How does a small protein grip a surface that is partly greasy and partly polar? That was the problem posed by our target, a transcription activator effector binding protein from Flavobacteriaceae. Its site mixed aromatic rings and aliphatic side chains with hydroxyls, amides and charges, spread over loops, helices and strands. Every structure and every conclusion about binding here came from computational prediction, with nothing measured.

The target was this sequence: MGNLVSVTPEIKELEPKILVGIKKEVSVLTMDNVTHWKNFVSRKDEIVNQIKGEYYSVQDYGKEYSFVNFNPAATFNKWAAIAVTNAEQVPNGMQVLELKGGLYAVFLYQGMAKDFSTAFQYIFTEWLPKTGYQLDQRPHFEFLDDRYLGAANPDSVEEIWIPIKNKKH

The starting binder was this nanobody: QVQLVESGGGLVQAGGSLRLSCAASGYTDSIYWMGWYRQAPGKERELVAGIVISTGNTYYADSVKGRFTISRDNAKNTVYLQMNSLKPEDTAVYYCAAVTDPGRGEVYWGQGTQVTVSS

Modelled complex:
């Protein structure tokens, strides 16, 4: 569906991770992902202890953020980040994000960034409602490694990580 | 790419009604949300009303609740803003907006349509 490699995700338990990156409070209306990532990439070599090539594009939504009652002015924290082995040294202007781990649905997306919205719509309007899962209050993220060939390359692959929990009952 | 074309603006007396239309074309299957913003002279652009295309769930600014209604015709890829009980304070340029990806920030804007409410 859309450019998903499979319509059925892998269900994975994430081990806790430490990320260092640039956090920005944004809404859909104020977001500028190109500038955000350009700023982060230009400074990524300042990060000591980085796990090279393991980038995270994070959407850290607040509990009041609603996909069902969507308000495009509502804000959340967007991160451009890289995994680290420890956060003992953090560059000026960067921050630490601790991913606590837990259960995720993981989809593989193959395609250009401009076509991502169809994958998003499938996951949240077709897949998730038909499962025994619901969203958990943890950050959503895309994982990018050497399979990612740039936003305009149709062969680029990224992982879409959706935090889930079992529905009660 | 998505293109948005507004229509239905005009001059109306206070207490009157207007219906705005916004027709979407291009890659319309990717549209997640459509809505209306307005900008009065000297003011910031503000969200008036919006609708999630797949669910029909709506949002209204407090200043228009009970007076304005947003609706959709998915077959025509069009949303409407029915504006009733218009006040001089509703005078503004009204812009249609579409969002294709709420997590990655792809927003499209129309060119705007003028609404003028005379006292």
């Amino acid at each position: 569906m859309g450019n998903l490699v499979s319509v059925t995700p892998e269900i994975k338990e994430l081990e806790p991770k430490i990320l260092v990156g640039i956090k920005k409070e944004v809404s859909v209306l104020t977001m500028d992902n190109v500038t955000h990532w350009k700023n982060f990439v230009s400074r990524k070599d300042e990060i000591v202890n980085q796990i090279k090539g393991e980038y995270y594009s994070v959407q850290d939504y607040g509990k009041e953020y609603s996909f069902v009652n969507f308000n495009p002015a509502a804000t959340f924290n967007k991160w451009a980040a890289i995994a680290v082995t420890n956060a003992e040294q953090v560059p000026n202007g960067m921050q630490v994000l601790e991913l606590k781990g837990g259960l995720y649905a993981v989809f593989l997306y193959q395609g250009m960034a401009k076509d991502f919205s169809t994958a998003f719509q499938y996951i949240f309007t077709e897949w998730l409602p038909k499962t025994g899962y619901q969203l958990d209050q943890r950050p959503h993220f895309e994982f990018l490694d050497d399979r990612y060939l740039g936003a305009a390359n149709p062969d680029s692959v990224e992982e879409i990580w959706i935090p889930i929990k079992n529905k009660k009952h | 790419q998505v293109q948005l074309v507004e229509s239905g603006g005009g001059l109306v007396q206070a207490g009157g009604s207007l219906r705005l239309s916004c027709a979407a074309s291009g890659y319309t299957d990717s549209i997640y949300w459509m809505g209306w913003y307005r900008q009065a002279p000297g003011k910031e652009r503000e969200l008036v009303a919006g609708i999630v295309i797949s669910t029909g769930n709506t949002y209204y600014a407090d200043s228009v609740k009970g007076r304005f209604t947003i609706s959709r015709d998915n077959a025509k890829n069009t949303v409407y803003l029915q504006m009733n009980s218009l006040k001089p304070e509703d005078t503004a340029v009204y812009y249609c907006a579409a969002v294709t990806d709420p997590g990655r920030g792809e927003v499209y804007w129309g060119q705007g349509t003028q609404v003028t409410v005379s006292s």

Numbering ran sequentially along each chain, without an antibody scheme. At the outset, the binder's W33, V52, V99 and P102 gathered around target F70, while its R104 reached target F116 and E158. A script chose the edits, applying each step to the best design so far, the reference.

For the first variant, D29V with T55S, we expected stronger binding than at the start. In CDR1, the aspartate had grazed target Q121, whereas valine brushed K114, D115, S117 and T118. Neighbouring binder S30 moved its backbone hydrogen bond from target Q121 to S117, and CDR2 position 55 stayed marginal. Removing an acid near target D115 may have helped, though neither edit was tested alone. Both were carried forward.

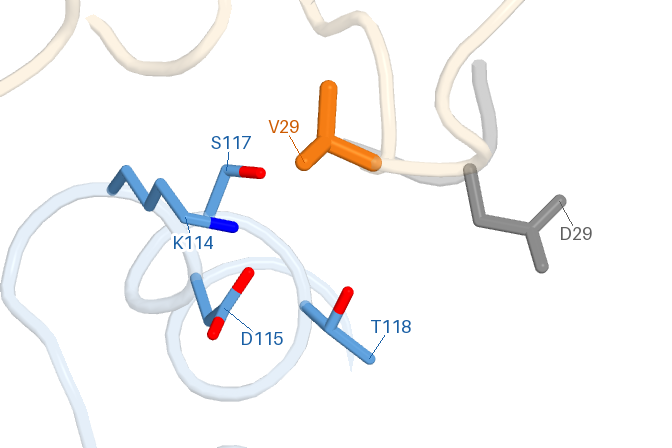
D29V beside target K114, D115, S117 and T118, with the old binder laid onto the new pose, the old side chain gray, the new one orange and target residues blue. These views use one predicted model apiece and draw its polar contacts as dashes; some don't hold up in repeat predictions, and the text doesn't count them.

The next step combined Y32F, S54F and Y59F, and its predicted effect on binding was favorable. In CDR1, F32 gave up a hydrogen bond to the backbone of target F67 but kept its packing against F67, F70 and F120. In CDR2, the scarcely engaged S54 became a ring resting on target F67, V68 and T125, while F59 only skimmed target N71. Covering more nonpolar surface was a plausible cause, and all three edits entered the reference.

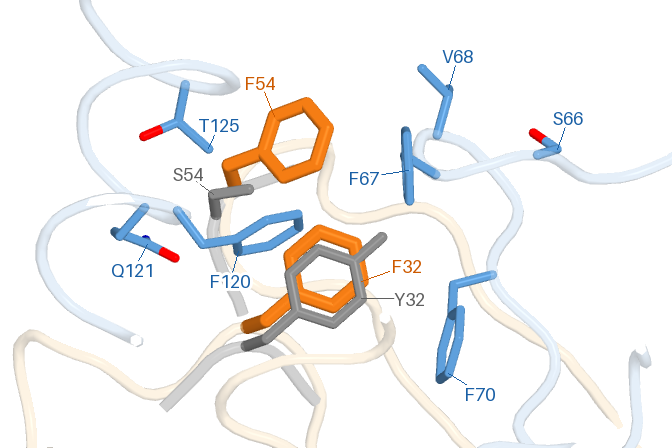
Y32F and S54F with target F67, V68, F70, F120 and T125.

As a result of Y27F, I31V and R104W, predicted affinity decreased. Binder position 27 lost its hold on target T118, and position 31 remained peripheral. In CDR3, tryptophan packed against target Q59, F116, F120 and E142 and hydrogen-bonded to E142, but arginine's salt bridge to E158 and backbone bond to N33 disappeared. The ring may not have repaid those polar losses, and the reference stood.

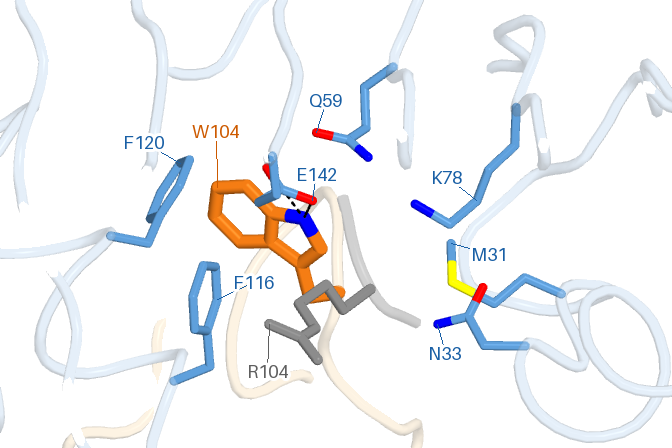
R104W with target N33, Q59, F116, F120 and E142.

For V52Y, the computed verdict was much worse. This CDR2 valine had sat against target F70, and with tyrosine there the binder could not be placed reliably. The likeliest reading was that a large ring did not fit.

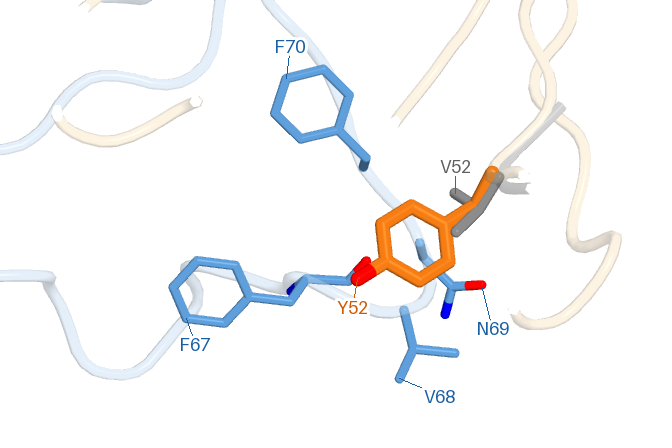
V52Y with target F67, V68, N69 and F70.

Once G105Y and V107L were introduced, binding was expected to fall far below the reference. In CDR3, G105 had lain lightly against target V28, M31 and N33, and V107 had packed against target V28 and L29. No trustworthy pose emerged, so crowding by either larger residue remained a guess.

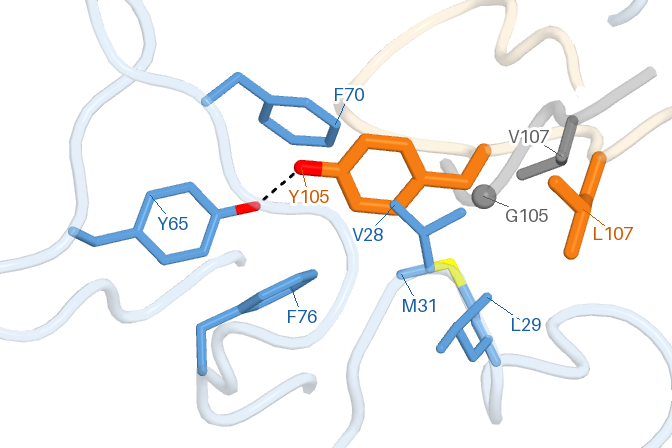
G105Y and V107L with target V28, L29, M31 and F76.

We then examined W33F with G105P, and predicted binding was greatly diminished. The CDR1 tryptophan had covered target F70 and P72. Phenylalanine offered less surface, and proline would restrict the CDR3 backbone, but without a dependable structure we could not separate these explanations.

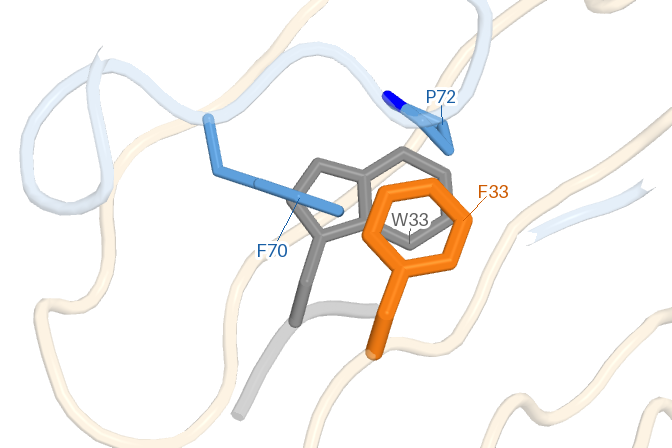
W33F with target F70 and P72.

For the F32M and G105S variant, we expected weaker binding than the reference's. Methionine kept target F70 but let go of F67 and F120. Serine hydrogen-bonded to the backbone of target V28 and touched V28 and M31, while the binder's framework Y37 lost target L29. A new hydrogen bond thus did not guarantee a gain, and either edit could have carried the cost.

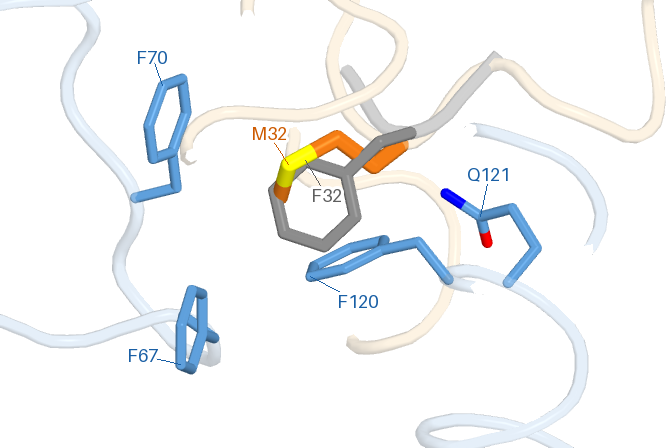
F32M with target F67, F70 and F120.

P102M, in CDR3, had a strongly unfavorable predicted effect. Methionine packed against target F67, F70 and F120 just as proline had, so the contacts did not explain the drop. Proline restrains its own backbone, and perhaps that had held the loop in a shape suited to these rings.

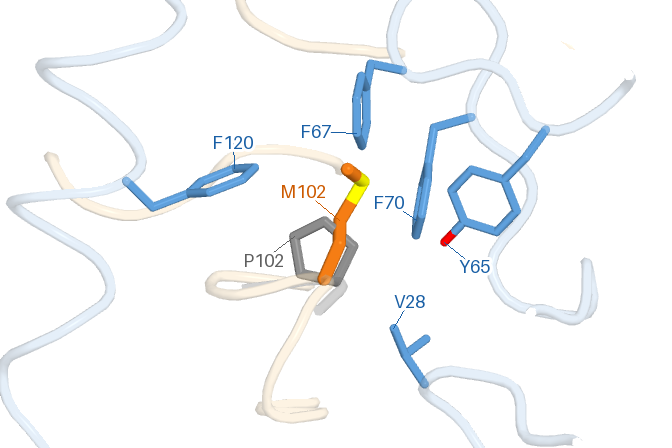
P102M with target F67, F70 and F120.

With Y27N, T100L and P102W, modelled affinity decreased sharply. Binder position 27 loosened from target T118, and L100 settled against target S117. Tryptophan kept proline's aromatic partners and added target Y61 and F124, but binder F32 and F54 both lost target F67, and F54 also lost V68. The bulky ring may have gained its contacts at their expense, although the other edits clouded that inference.

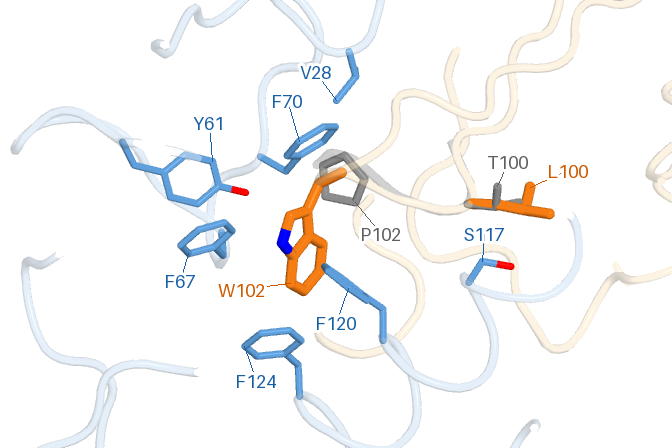
P102W and T100L with target Y61, F67, F70, S117, F120 and F124.

On I31E, V52I and N57Y together, the computed call was far worse. The variant had no convincing placement. In the reference, CDR2's N57 had hydrogen-bonded to target N69 and the backbone of V68, a job tyrosine could hardly do with the same geometry. Extra bulk against target F70 and a new charge near target Q121 were also suspects.

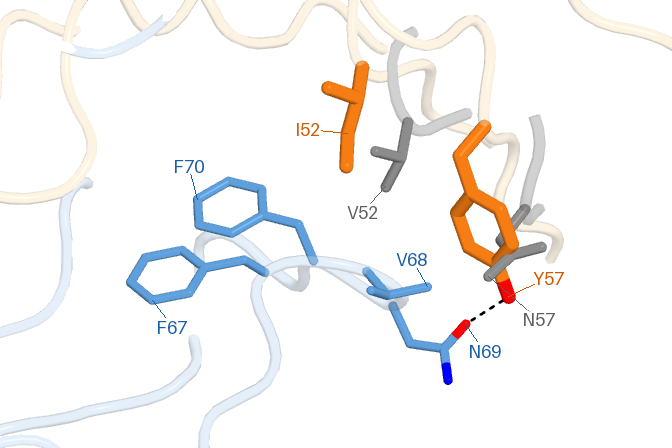
V52I and N57Y with target F67, V68, N69 and F70.

After G103T, R104H and G105M, binding was expected to decrease steeply. Binder T103 met target F120 but lacked glycine's backbone bond to K78. Histidine kept target F116 while losing the links to N33 and E158, and methionine spread over target S27, V28, M31 and F76. Trading polar anchors for packing apparently suited this CDR3 stretch poorly.

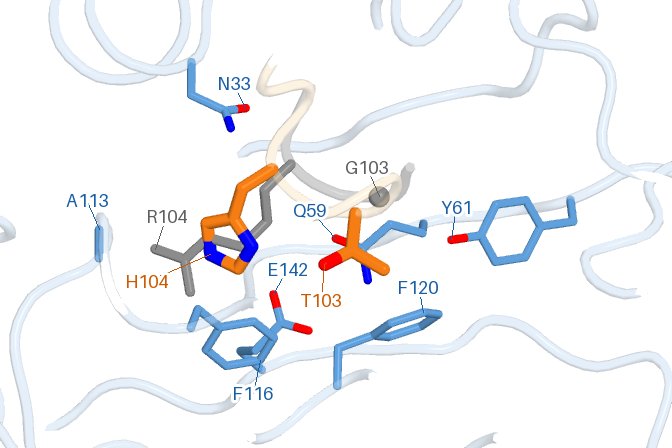
R104H and G103T with target N33, F116 and F120.

Next came T100R alone, which diminished predicted binding. The CDR3 threonine had only brushed target S117 and F120, whereas arginine hydrogen-bonded to S117 and the backbone of K114. Meanwhile binder F54 lost target F67. The exposed new bonds, competing with water, may have been worth less than that packing.

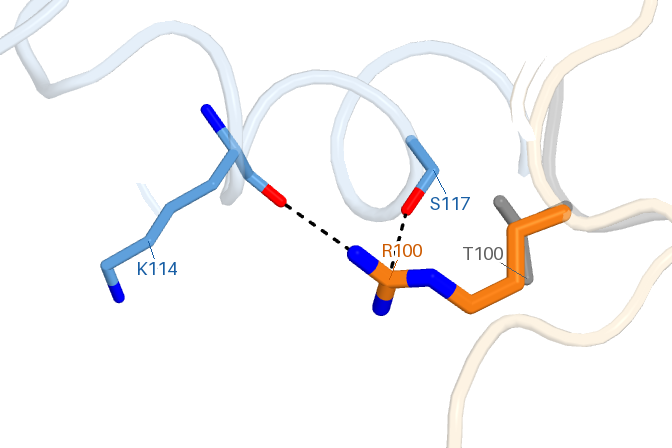
T100R with target K114 and S117.

For V52L with G105L, we expected much weaker binding than the reference's. The model found no reliable arrangement. Both edits added bulk, one facing target F70 and the other target V28 and M31, so either could have obstructed the fit.

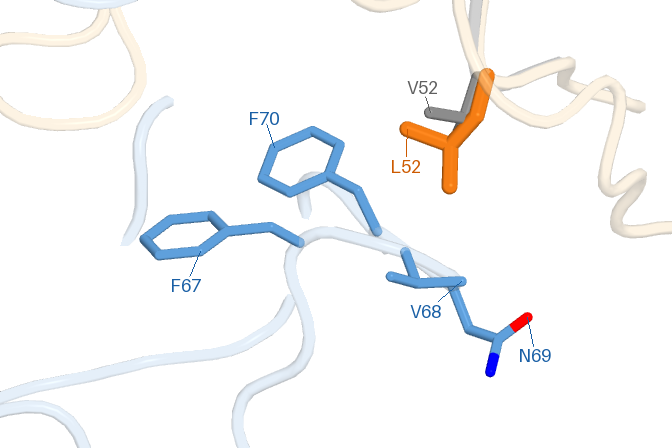
V52L with target F67, V68, N69 and F70, the variant laid onto the earlier design's pose.

The predicted effect of G105A by itself was strongly unfavorable. The added methyl packed against target V28 and M31, but binder R104 lost its backbone bond to target N33. That so small an edit cost so much suggested that the loop needed glycine's backbone freedom. Size alone was an incomplete explanation, since the serine variant, with its accompanying edit, had suffered less.

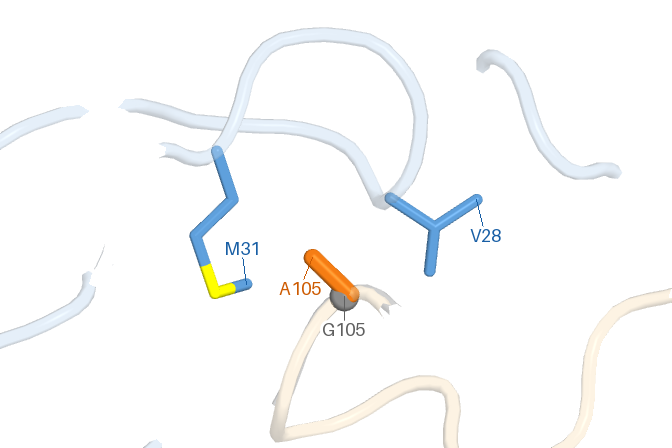
G105A with target V28 and M31.

As a result of D101N and G103S, computed affinity decreased. Binder N101 remained loosely near target V28, F116 and S117 but left F120. Serine preserved the backbone bond to target K78 and added contact with Q59. These modest shifts explained little, leaving the lost charge or lost flexibility as possibilities.

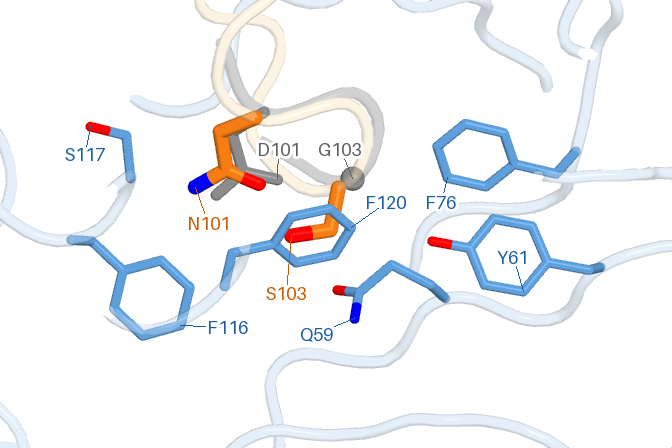
G103S and D101N with target Q59, F116, S117 and F120.

For G103L with G105L, the predicted verdict was far worse. The glycines had flanked binder R104, one bonding to target K78 and the other lying by target V28 and M31. With leucines, no credible complex formed in the model, consistent with a turn that had little room or tolerance for side chains.

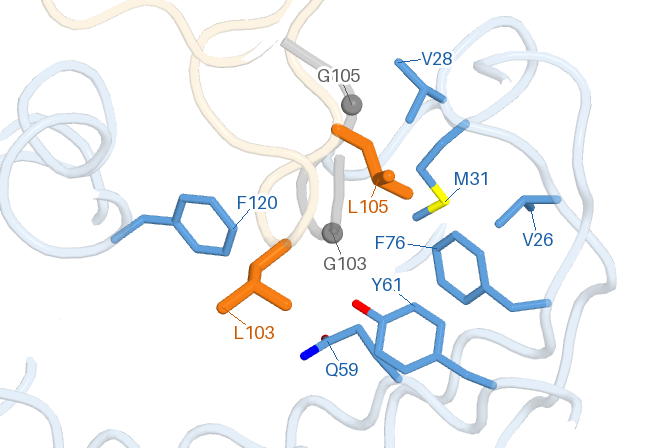
G103L and G105L with target V28, M31, Q59 and F76.

Once F32L was made, binding was expected to increase relative to the reference. Leucine kept target F70 and released F67 and F120, so the contacts offered no evident reason for the gain. Perhaps a compact, branched side chain sat more comfortably there. Methionine had shown the same contacts, but its result was entangled with G105S. F32L joined the reference.

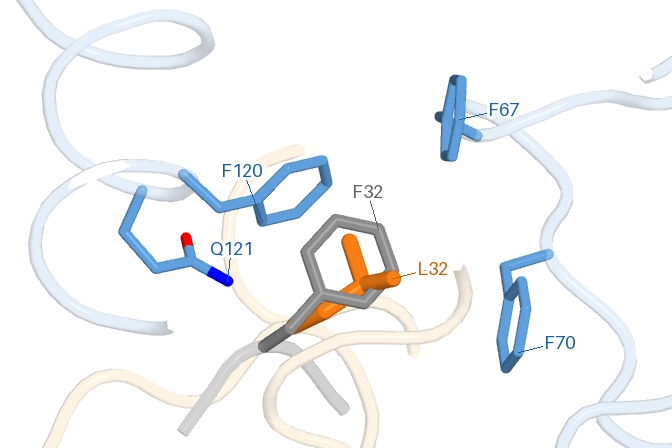
F32L with target F67, F70 and F120.

We also examined L32I with V52A, which left predicted binding essentially unaffected. Isoleucine held target F70 as leucine had. Alanine kept target N69 but lost V68 and F70, while binder S55 gained bonds to target V68 and N69. Binder N57 lost its bond to V68, and F54 lost target F67. These exchanges seemed to cancel, and the reference was retained.

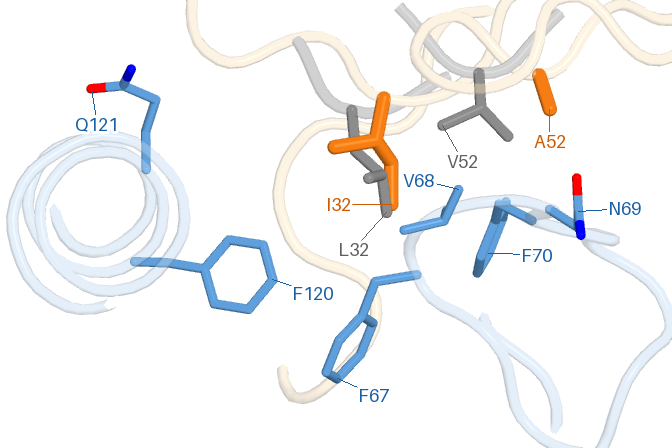
V52A and L32I with target V68, N69 and F70.

The best design overall therefore carried D29V, Y32L, S54F, T55S and Y59F. It was predicted to bind far better than the start, with a confidently modelled interface.

Its sequence was: QVQLVESGGGLVQAGGSLRLSCAASGYTVSILWMGWYRQAPGKERELVAGIVIFSGNTFYADSVKGRFTISRDNAKNTVYLQMNSLKPEDTAVYYCAAVTDPGRGEVYWGQGTQVTVSS

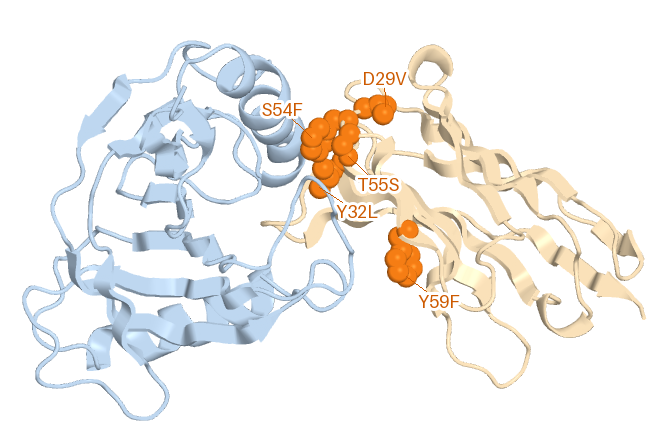
The whole final complex, with the target pale blue, the binder pale orange and side chains that differ from the start as orange spheres.

So what did this target want? The predictions favored a nonpolar collar around target F70, made of binder L32, W33, V52, V99 and P102. Leucine was preferred to phenylalanine at 32, and proline to methionine at 102. Position 52 appeared to need a small side chain: alanine was tolerated alongside L32I, while every variant with something larger than valine fared much worse.

Around that core, the favored binder laid an aromatic F54 on target F67 and V68, with the small polar S55 and N57 bonding to the V68 backbone. Its V107 covered target V28 and L29, and its T28, S30 and D101 met the target helix running from S117 to Q121. In CDR3, the predictions favored glycines at 103 and 105 around R104, whose backbone bonded to target N33 and whose salt bridge, in the final model, went to target E142.

The predictions argued against enlarging binder position 52, replacing P102, putting arginine at 100 or giving position 105 any side chain. Edits at 103 and 104 also fared poorly, though always in combination. Above all, they favored preserving the shape of CDR3 over adding contacts to it.